Designing a minibinder for a BadM/Rrf2 family regulator

Let us begin with an arginine. It sits in a helix near the start of our target, a BadM/Rrf2 family transcriptional regulator from Actinomycetes, and brings a positive charge to an otherwise largely uncharged site. Facing it is a minibinder of 91 residues. Every structure and binding change we discuss is a computational prediction, not an experimental observation.

The target sequence: MHITARTDYALRAVLALAAADPATVTASALAAGEGMPLSFLKTILGELRGADLIVTQRGPERGYRLTRPATDISVGEVIRTVDGSLTDIRGEPAANASYEGTATHLRQVWMAADTAVQNIVDQVTLADVVTGNLPPHVRDLTG

The starting binder: MEEIKKIVEELFNSGEYDLYLLVKNKEGKLLFEAKYDNIDHFLQDFEEFVKTFEKSSGSPPKVEVKPEGDDILAFIFSFPEESIIILLKKK

Structure prediction before any mutation:
Amino acid sequence: MHITARTDYALRAVLALAAADPATVTASALAAGEGMPLSFLKTILGELRGADLIVTQRGPERGYRLTRPATDISVGEVIRTVDGSLTDIRGEPAANASYEGTATHLRQVWMAADTAVQNIVDQVTLADVVTGNLPPHVRDLTG
Amino acid sequence: MEEIKKIVEELFNSGEYDLYLLVKNKEGKLLFEAKYDNIDHFLQDFEEFVKTFEKSSGSPPKVEVKPEGDDILAFIFSFPEESIIILLKKK
Repeated sequence: MHITARTDYALRAVLALAAADPATVTASALAAGEGMPLSFLKTILGELRGADLIVTQRGPERGYRLTRPATDISVGEVIRTVDGSLTDIRGEPAANASYEGTATHLRQVWMAADTAVQNIVDQVTLADVVTGNLPPHVRDLTG
Repeated sequence: MEEIKKIVEELFNSGEYDLYLLVKNKEGKLLFEAKYDNIDHFLQDFEEFVKTFEKSSGSPPKVEVKPEGDDILAFIFSFPEESIIILLKKK
């Protein structure tokens, strides 16, 4: 599993928005508060807005906010928005891996691993991360 | 740019160096730091930072190479508001 710089910053940005809700946060404040490059963050915010995960608000409360409650947005949804897939085989999704001979069943192994990762990240909401009230199955895996 | 990427890849593939990518703001505050065990993951992040900062600043970076003793080699890509640092540290 590989978390790109973009995915890491996207998660940190939406978590900051979730923590600030109902207040909005400007791009500059997000960059400063999370310690991330402003220009890089702006590209990420554009992508998140294009996917309707965040919205801009104008006027005296200008900035960004989540489009849905933090309880309704999973970590997995954010990851898929910015990267599409967490597990790749030579740059391809696990479902697209092709093998022959004695390796013919490795594709199913990789698909099972991808499913396990998705089961974790799809059951954790942004609210769960902000509050630290992670689902029991996540806590049980980390002890 | 391509010449530096080739040098970095050769040194990483030698097995003798740890590879890091850092991003700092103009005041020197660390904004990003990662260690890479896969050259393709490094290149993906590095190229995205370069593209983003070059586009936002409207200029190519100033490039510096700084060896520090026998154990550390740094490539520094300076933009007006950020710098990208490739750090190769001998194991």

That arginine is the target's Arg6. Around it lie His2, Thr4, Ala5 and Tyr9, along with a second stretch running from Gly35 through Pro37 to Ser39 and Phe40. The binder meets them mainly with its second helix and second strand. Mutations are always in the binder, and each step is compared with the best design so far.

Step 1. Upon Phe32Arg, the complex is predicted to form more readily. This residue in the binder's second strand packs on the target's Ala5 and Tyr9 as phenylalanine, but only on Ala5 as arginine. The backbone hydrogen bond from the binder's Leu31 to Tyr9 also goes. These losses do not explain the gain, but we carry Arg32 forward.

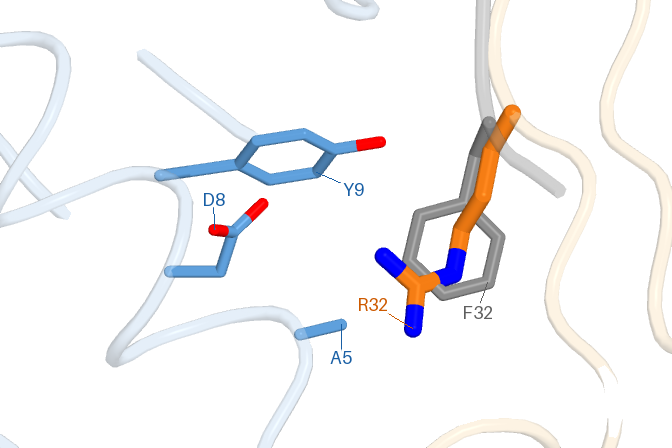
Phe32Arg near the target's Ala5, Asp8 and Tyr9, with the old side chain in gray, the new one in orange and target residues in blue. Throughout, dashed lines are the polar contacts of just the one model drawn; the text follows the consensus of the predictions, so the two can differ.

Step 2. By the model's reckoning, the Glu48Asn variant is a much weaker binder than the best design so far. Glu48, in the second helix, forms a salt bridge with the target's Arg6 and rests against Phe40. With asparagine, which is shorter and neutral, the model cannot place the binder reliably. The missing charge is a likely cause, so Glu48 stays.

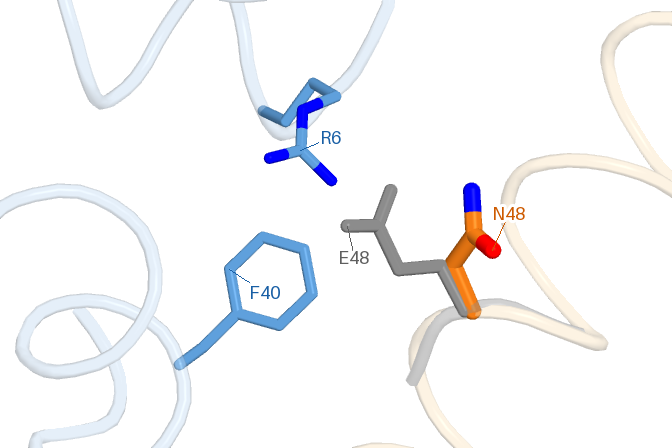
Glu48Asn laid onto the earlier pose, beside the target's Arg6 and Phe40.

Step 3. Owing to Gln44His, the modelled complex weakens sharply. Gln44, also in the second helix, only grazes the target's Thr4 and Asp83, yet the histidine variant has no dependable binding position. Such light contacts hardly account for the result. We keep glutamine.

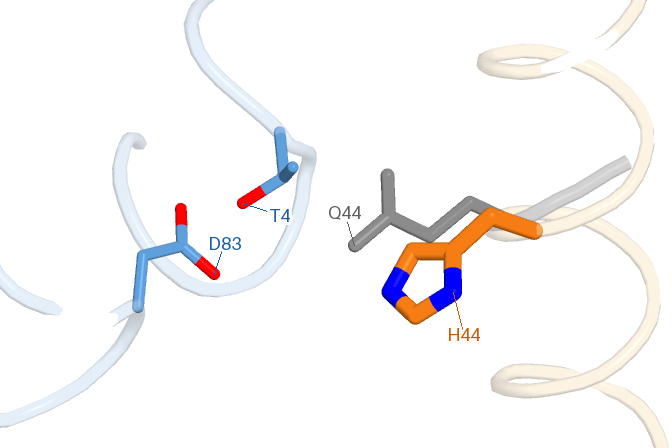
Gln44His laid onto the earlier pose, near the target's Thr4 and Asp83.

Step 4. For Met1Leu, Arg32His, His41Phe and Thr52Val together, the model expects binding to hold about level. Binder residue 1 makes no lasting contact either way. His32 packs on the target's Tyr9 and hydrogen-bonds to it, where arginine touched Ala5. In the second helix, Phe41 still packs on the target's His2 but cannot make histidine's hydrogen bond, and Val52 keeps Phe40 while letting go of Ser39. Gains and losses may cancel, and we adopt none of the four.

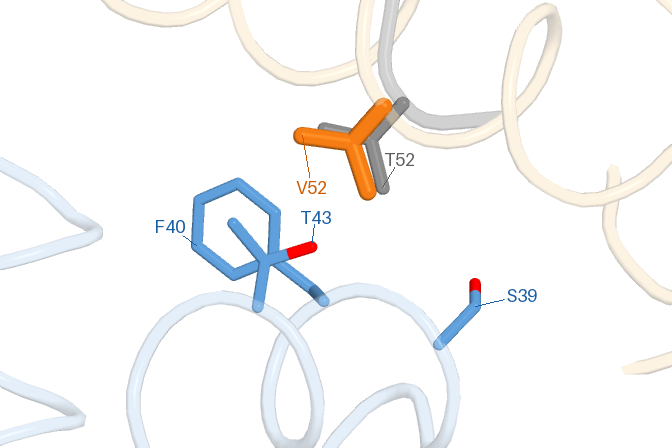
Thr52Val with the target's Ser39, Phe40 and Thr43.

Step 5. Upon Asp45Glu, the complex is predicted to form less readily. Asp45, in the second helix, packs on the target's Thr4 and Ala5 and accepts a hydrogen bond from the Ala5 backbone. Glutamate has the same charge and one more carbon, and here it leaves the binder's placement uncertain. Perhaps the extra reach fits poorly among these particular neighbours. Asp45 remains.

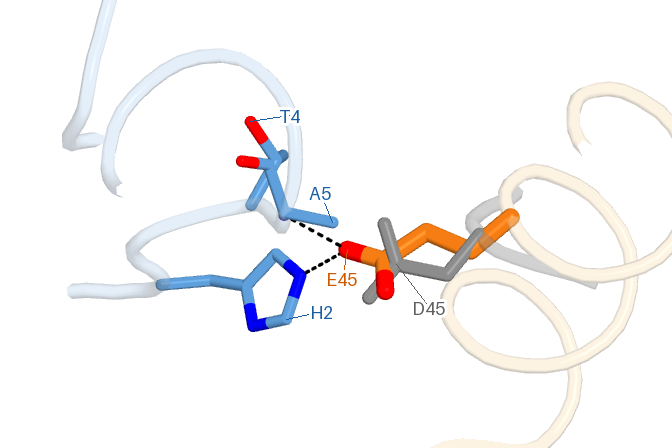
Asp45Glu beside the target's His2, Thr4 and Ala5.

Step 6. The model rates the Thr52Phe variant a far weaker binder than the best design so far. Threonine lies against the target's Ser39 and Phe40, whereas phenylalanine yields no convincing complex. A large ring probably lacks room where the two helices meet, and we leave it behind.

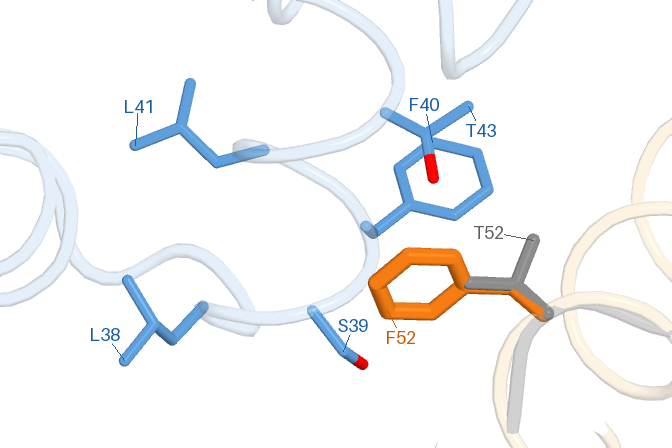
Thr52Phe laid onto the earlier pose, among the target's Leu38, Ser39, Phe40, Leu41 and Thr43.

Step 7. With Glu82Gln, the computed complex weakens greatly. Glu82, in the binder's fifth strand, just brushes the target's Ser39, and the glutamine variant finds no clear way to dock. The two side chains have nearly the same shape, so the charge may matter, although this faint contact does not show how. We keep Glu82.

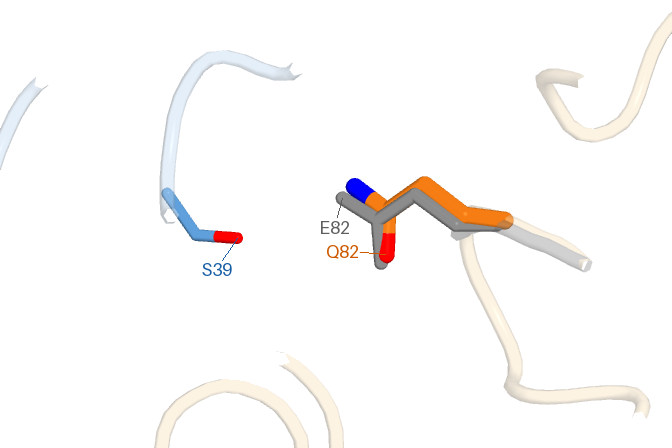
Glu82Gln laid onto the earlier pose, next to the target's Ser39.

Step 8. For Glu9Lys, His41Phe, Asp45Glu and Glu48Asp together, the model expects binding to rise substantially. Binder residue 9, in the first helix, has no steady contact before or after. Phe41 gives up the hydrogen bond to the target's His2 but packs on both His2 and Thr4. Glu45 keeps the Ala5 backbone bond and packs on Thr4 alone, while Asp48 preserves the Arg6 salt bridge and the Phe40 contact. Nearby, the binder's Val23 gains the target's Pro37, Phe53 gains Ser39, and Thr52 trades packing on Ser39 for a hydrogen bond to Arg6. Notice that Asp45Glu was unfavorable alone, so its neighbours seem to matter. We cannot credit any one mutation, and all four go forward.

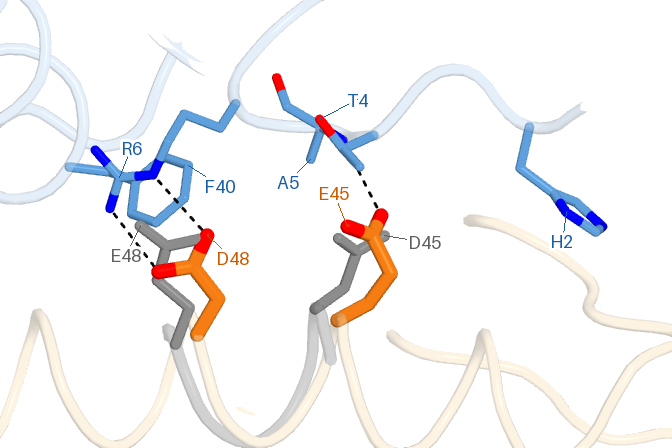
Asp45Glu and Glu48Asp with the target's His2, Thr4, Ala5, Arg6 and Phe40.

Step 9. Upon Leu31Tyr, Gln44Arg, Glu45Arg and Phe49Trp, the complex is predicted to form far less readily. Beforehand, Leu31 covers the target's Gly35 and Pro37, Gln44 skims Thr4, Glu45 holds the Ala5 backbone, and Phe49 packs on Ala5, Tyr9 and Phe40. Afterwards there is no trustworthy arrangement to inspect. Larger rings may crowd the interface, and two new positive charges may repel the target's Arg6, but we cannot separate these effects. The set is dropped.

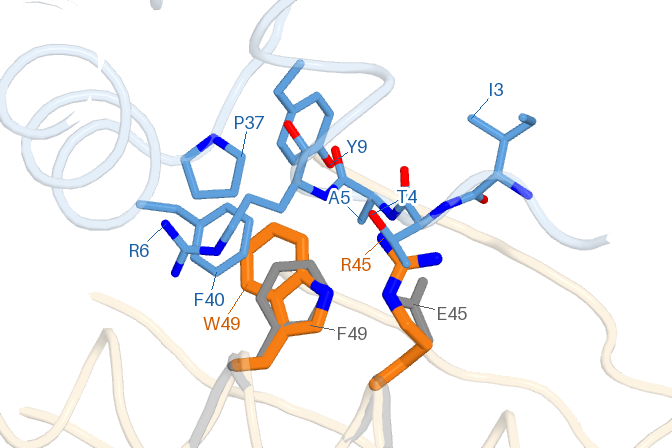
Glu45Arg and Phe49Trp laid onto the earlier pose, with the target's Thr4, Ala5, Arg6, Tyr9, Pro37 and Phe40 among the residues drawn.

Step 10. By the model's reckoning, the Glu45Asp variant is a weaker binder than the best design so far. Aspartate keeps the hydrogen bond to the target's Ala5 backbone, but packs on Ala5 instead of Thr4. The binder's Phe41 also loses Thr4, and Thr52 loses its bond to Arg6. This reversal isolates position 45: glutamate is preferred now, though aspartate was preferred in step 5. The best length apparently depends on the surrounding residues, possibly Phe41 and Asp48. Glu45 stays.

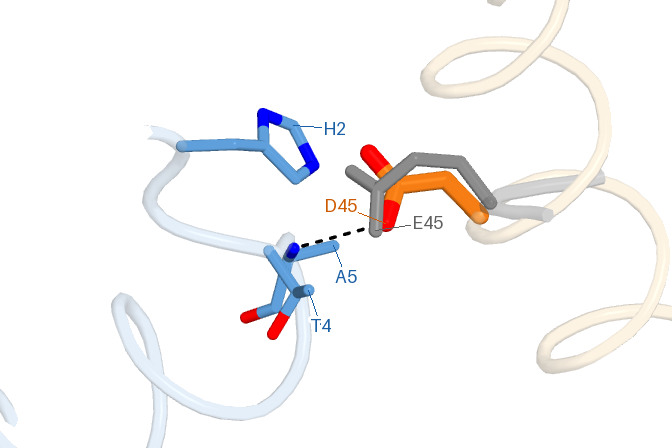
Glu45Asp beside the target's His2, Thr4 and Ala5.

Step 11. Owing to Gln44His, tried now in this newer background, the predicted complex weakens severely. Glutamine makes only glancing contact with the target's Thr4, and histidine again leaves the docking unresolved. A stiff ring may suit this spot less than a flexible amide, but the contacts offer no real explanation. We retain Gln44.

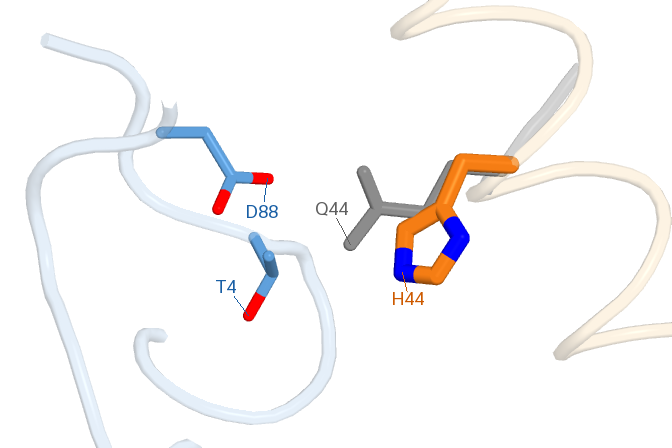
Gln44His laid onto the earlier pose, near the target's Thr4 and Asp88.

Step 12. For Val23Thr, the model expects binding to fall steeply. Valine, in the binder's first strand, packs on the target's Pro37, while threonine comes only into marginal contact with Pro37 and Tyr9. The target's Ser39 also loses its packing with the binder's Phe53 and its hydrogen bond with Ser56. We have merely swapped a methyl for a hydroxyl, which suggests that the proline ring wants a nonpolar partner. Val23 is kept.

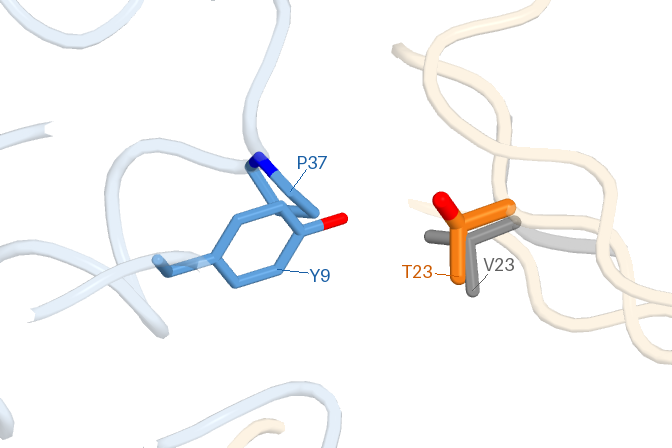
Val23Thr with the target's Tyr9 and Pro37.

Step 13. Upon Glu45Tyr, the modelled complex forms much less readily. Glutamate packs on the target's Thr4 and bonds to the Ala5 backbone, and with tyrosine the binder has no well-defined position. The backbone NH groups at the start of a helix commonly welcome a carboxylate, and a bulky neutral ring is probably a poor substitute. We stay with glutamate.

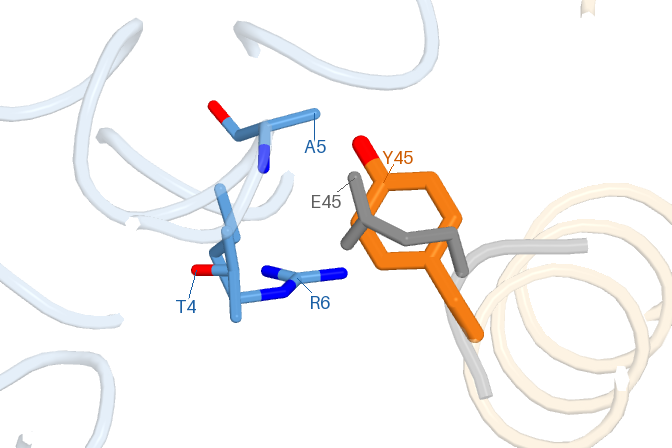
Glu45Tyr laid onto the earlier pose, by the target's Thr4, Ala5 and Arg6.

Step 14. In the model's estimate, the variant with Phe41Val, Phe49Trp, Phe53Val and Glu82Ala binds far more weakly than the best design so far. The three phenylalanines of the second helix span the site: Phe41 on the target's His2 and Thr4, Phe49 on Ala5, Tyr9 and Phe40, and Phe53 on Pro37 and Ser39. Glu82 by now hydrogen-bonds to Ser39, including its backbone. The variant produces no credible complex. Two rings are removed, one is enlarged and a carboxylate is lost, so the blame cannot be assigned. All four are discarded.

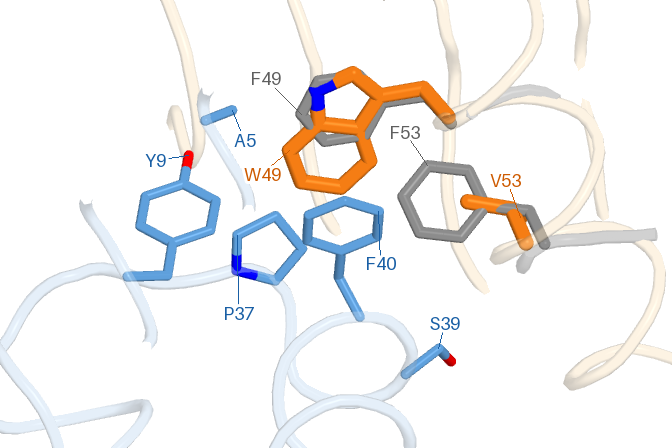
Phe49Trp and Phe53Val laid onto the earlier pose, with the target's Ala5, Tyr9, Pro37, Ser39 and Phe40.

Step 15. Owing to Ser56Asn, the computed complex weakens markedly. Ser56, late in the second helix, hydrogen-bonds to the target's Ser39, and with asparagine the model is unsure where the binder sits. An amide can form hydrogen bonds too, so the trouble is plausibly its size or geometry. Serine stays.

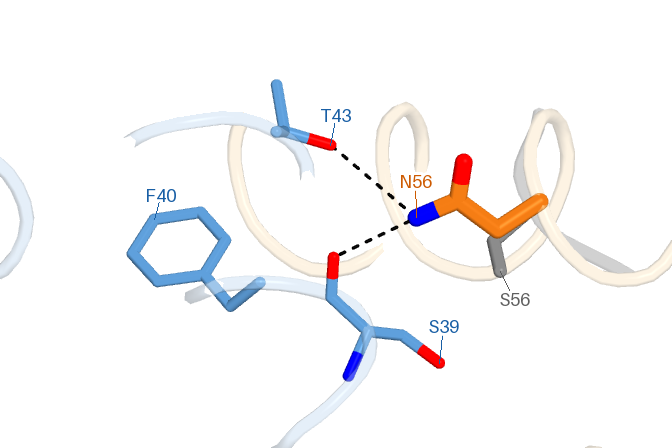
Ser56Asn near the target's Ser39, Phe40 and Thr43.

Step 16. For Leu31Tyr, Phe41Ser, Glu45Thr and Phe49Val together, the model expects a large fall in binding. The original residues meet the target's Gly35 and Pro37, His2 and Thr4, Thr4 and the Ala5 backbone, and Ala5, Tyr9 and Phe40, respectively. No reliable docking survives. Losing two rings and an acid while enlarging residue 31 could each contribute, and none is carried forward.

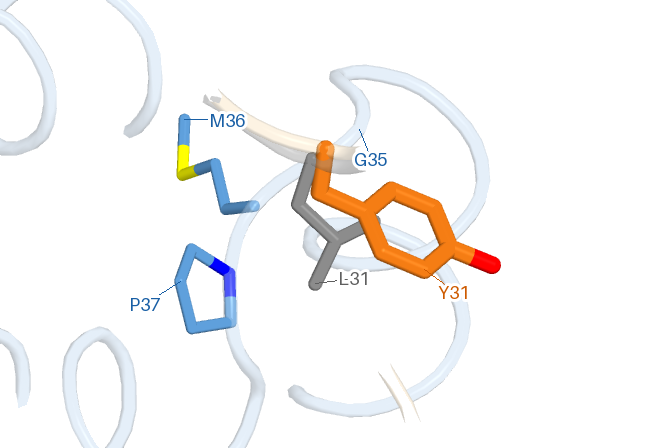
Leu31Tyr laid onto the earlier pose, against the target's Gly35, Met36 and Pro37.

Step 17. Upon Leu31Met, the complex is predicted to form less readily. Methionine keeps leucine's contacts with the target's Gly35 and Pro37 and adds Met36. The binder's Arg32 gains a hydrogen bond to Tyr9 and Phe53 reaches Phe40, but Phe49 loses Tyr9. More contacts, then, need not mean a better design. Leucine's branched shape may seat this loop better, and we keep it.

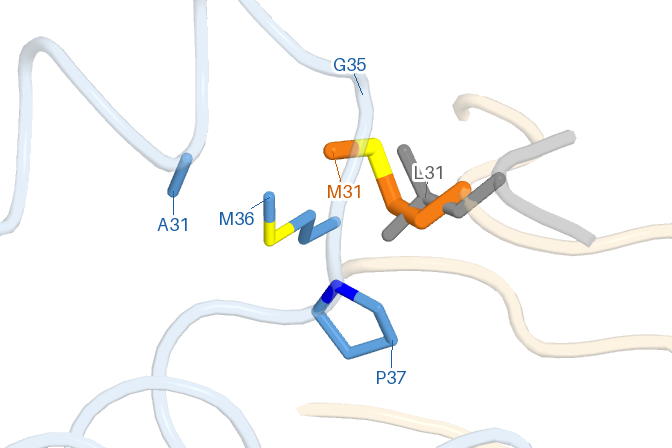
Leu31Met with the target's Ala31, Gly35, Met36 and Pro37.

Step 18. By the model's reckoning, the Thr52Val variant is a stronger binder than the best design so far. Threonine hydrogen-bonds to the target's Arg6 and packs on Phe40. Valine forgoes that bond and packs on both Phe40 and Thr43, while the binder's Asp48 slips off Phe40. A methyl in place of the hydroxyl seems to suit this patch, without the bulk of the phenylalanine in step 6. Tested alone, the mutation shows a benefit that was not apparent in the mixture of step 4, and we keep it.

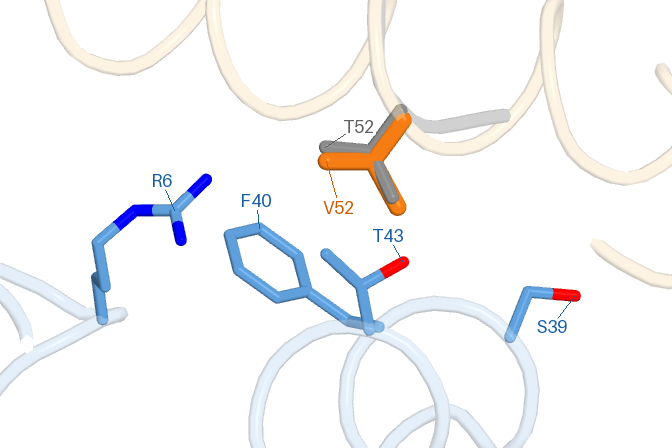
Thr52Val with the target's Arg6, Ser39, Phe40 and Thr43.

That gives us the best design overall, carrying Glu9Lys, Phe32Arg, His41Phe, Asp45Glu, Glu48Asp and Thr52Val. It is predicted to bind far better than the starting design, and the model is confident of its interface.

The final binder: MEEIKKIVKELFNSGEYDLYLLVKNKEGKLLREAKYDNIDFFLQEFEDFVKVFEKSSGSPPKVEVKPEGDDILAFIFSFPEESIIILLKKK

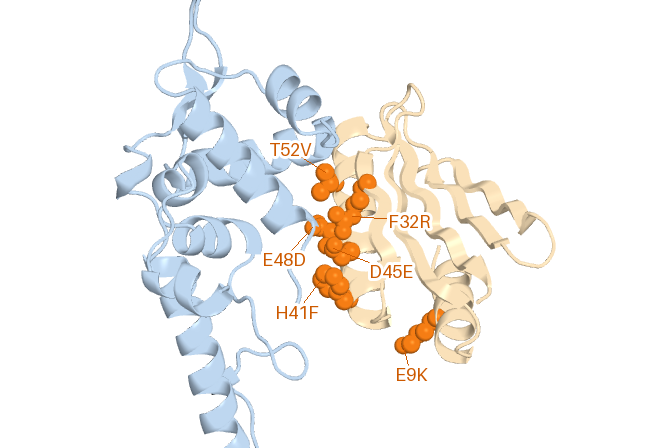
The whole final complex, with the target in pale blue, the binder in pale orange and the side chains that differ from the start as orange spheres.

So what does this target want? The predictions favor an acid at binder position 48, facing the target's Arg6, and another at 45, accepting a hydrogen bond from the Ala5 backbone. Their lengths are best chosen in context, with Glu45 and Asp48 working alongside Phe41 over the target's His2 and Thr4. At the target's Ser39, they favor the small hydroxyl of Ser56 and the carboxylate of Glu82.

Between these polar anchors, the predictions favor closely fitted nonpolar side chains: Val23 and Leu31 on the target's Pro37, and Val52 on Phe40 and Thr43. Phe49 and Phe53 complete that surface, though neither was changed on its own. Arg32 and Gln44 are preferred for reasons the contacts leave open. What the predictions suggest avoiding is a neutral replacement for any of the three acids, a hydroxyl at 23, methionine at 31, histidine at 44, and extra bulk at 52 or 56.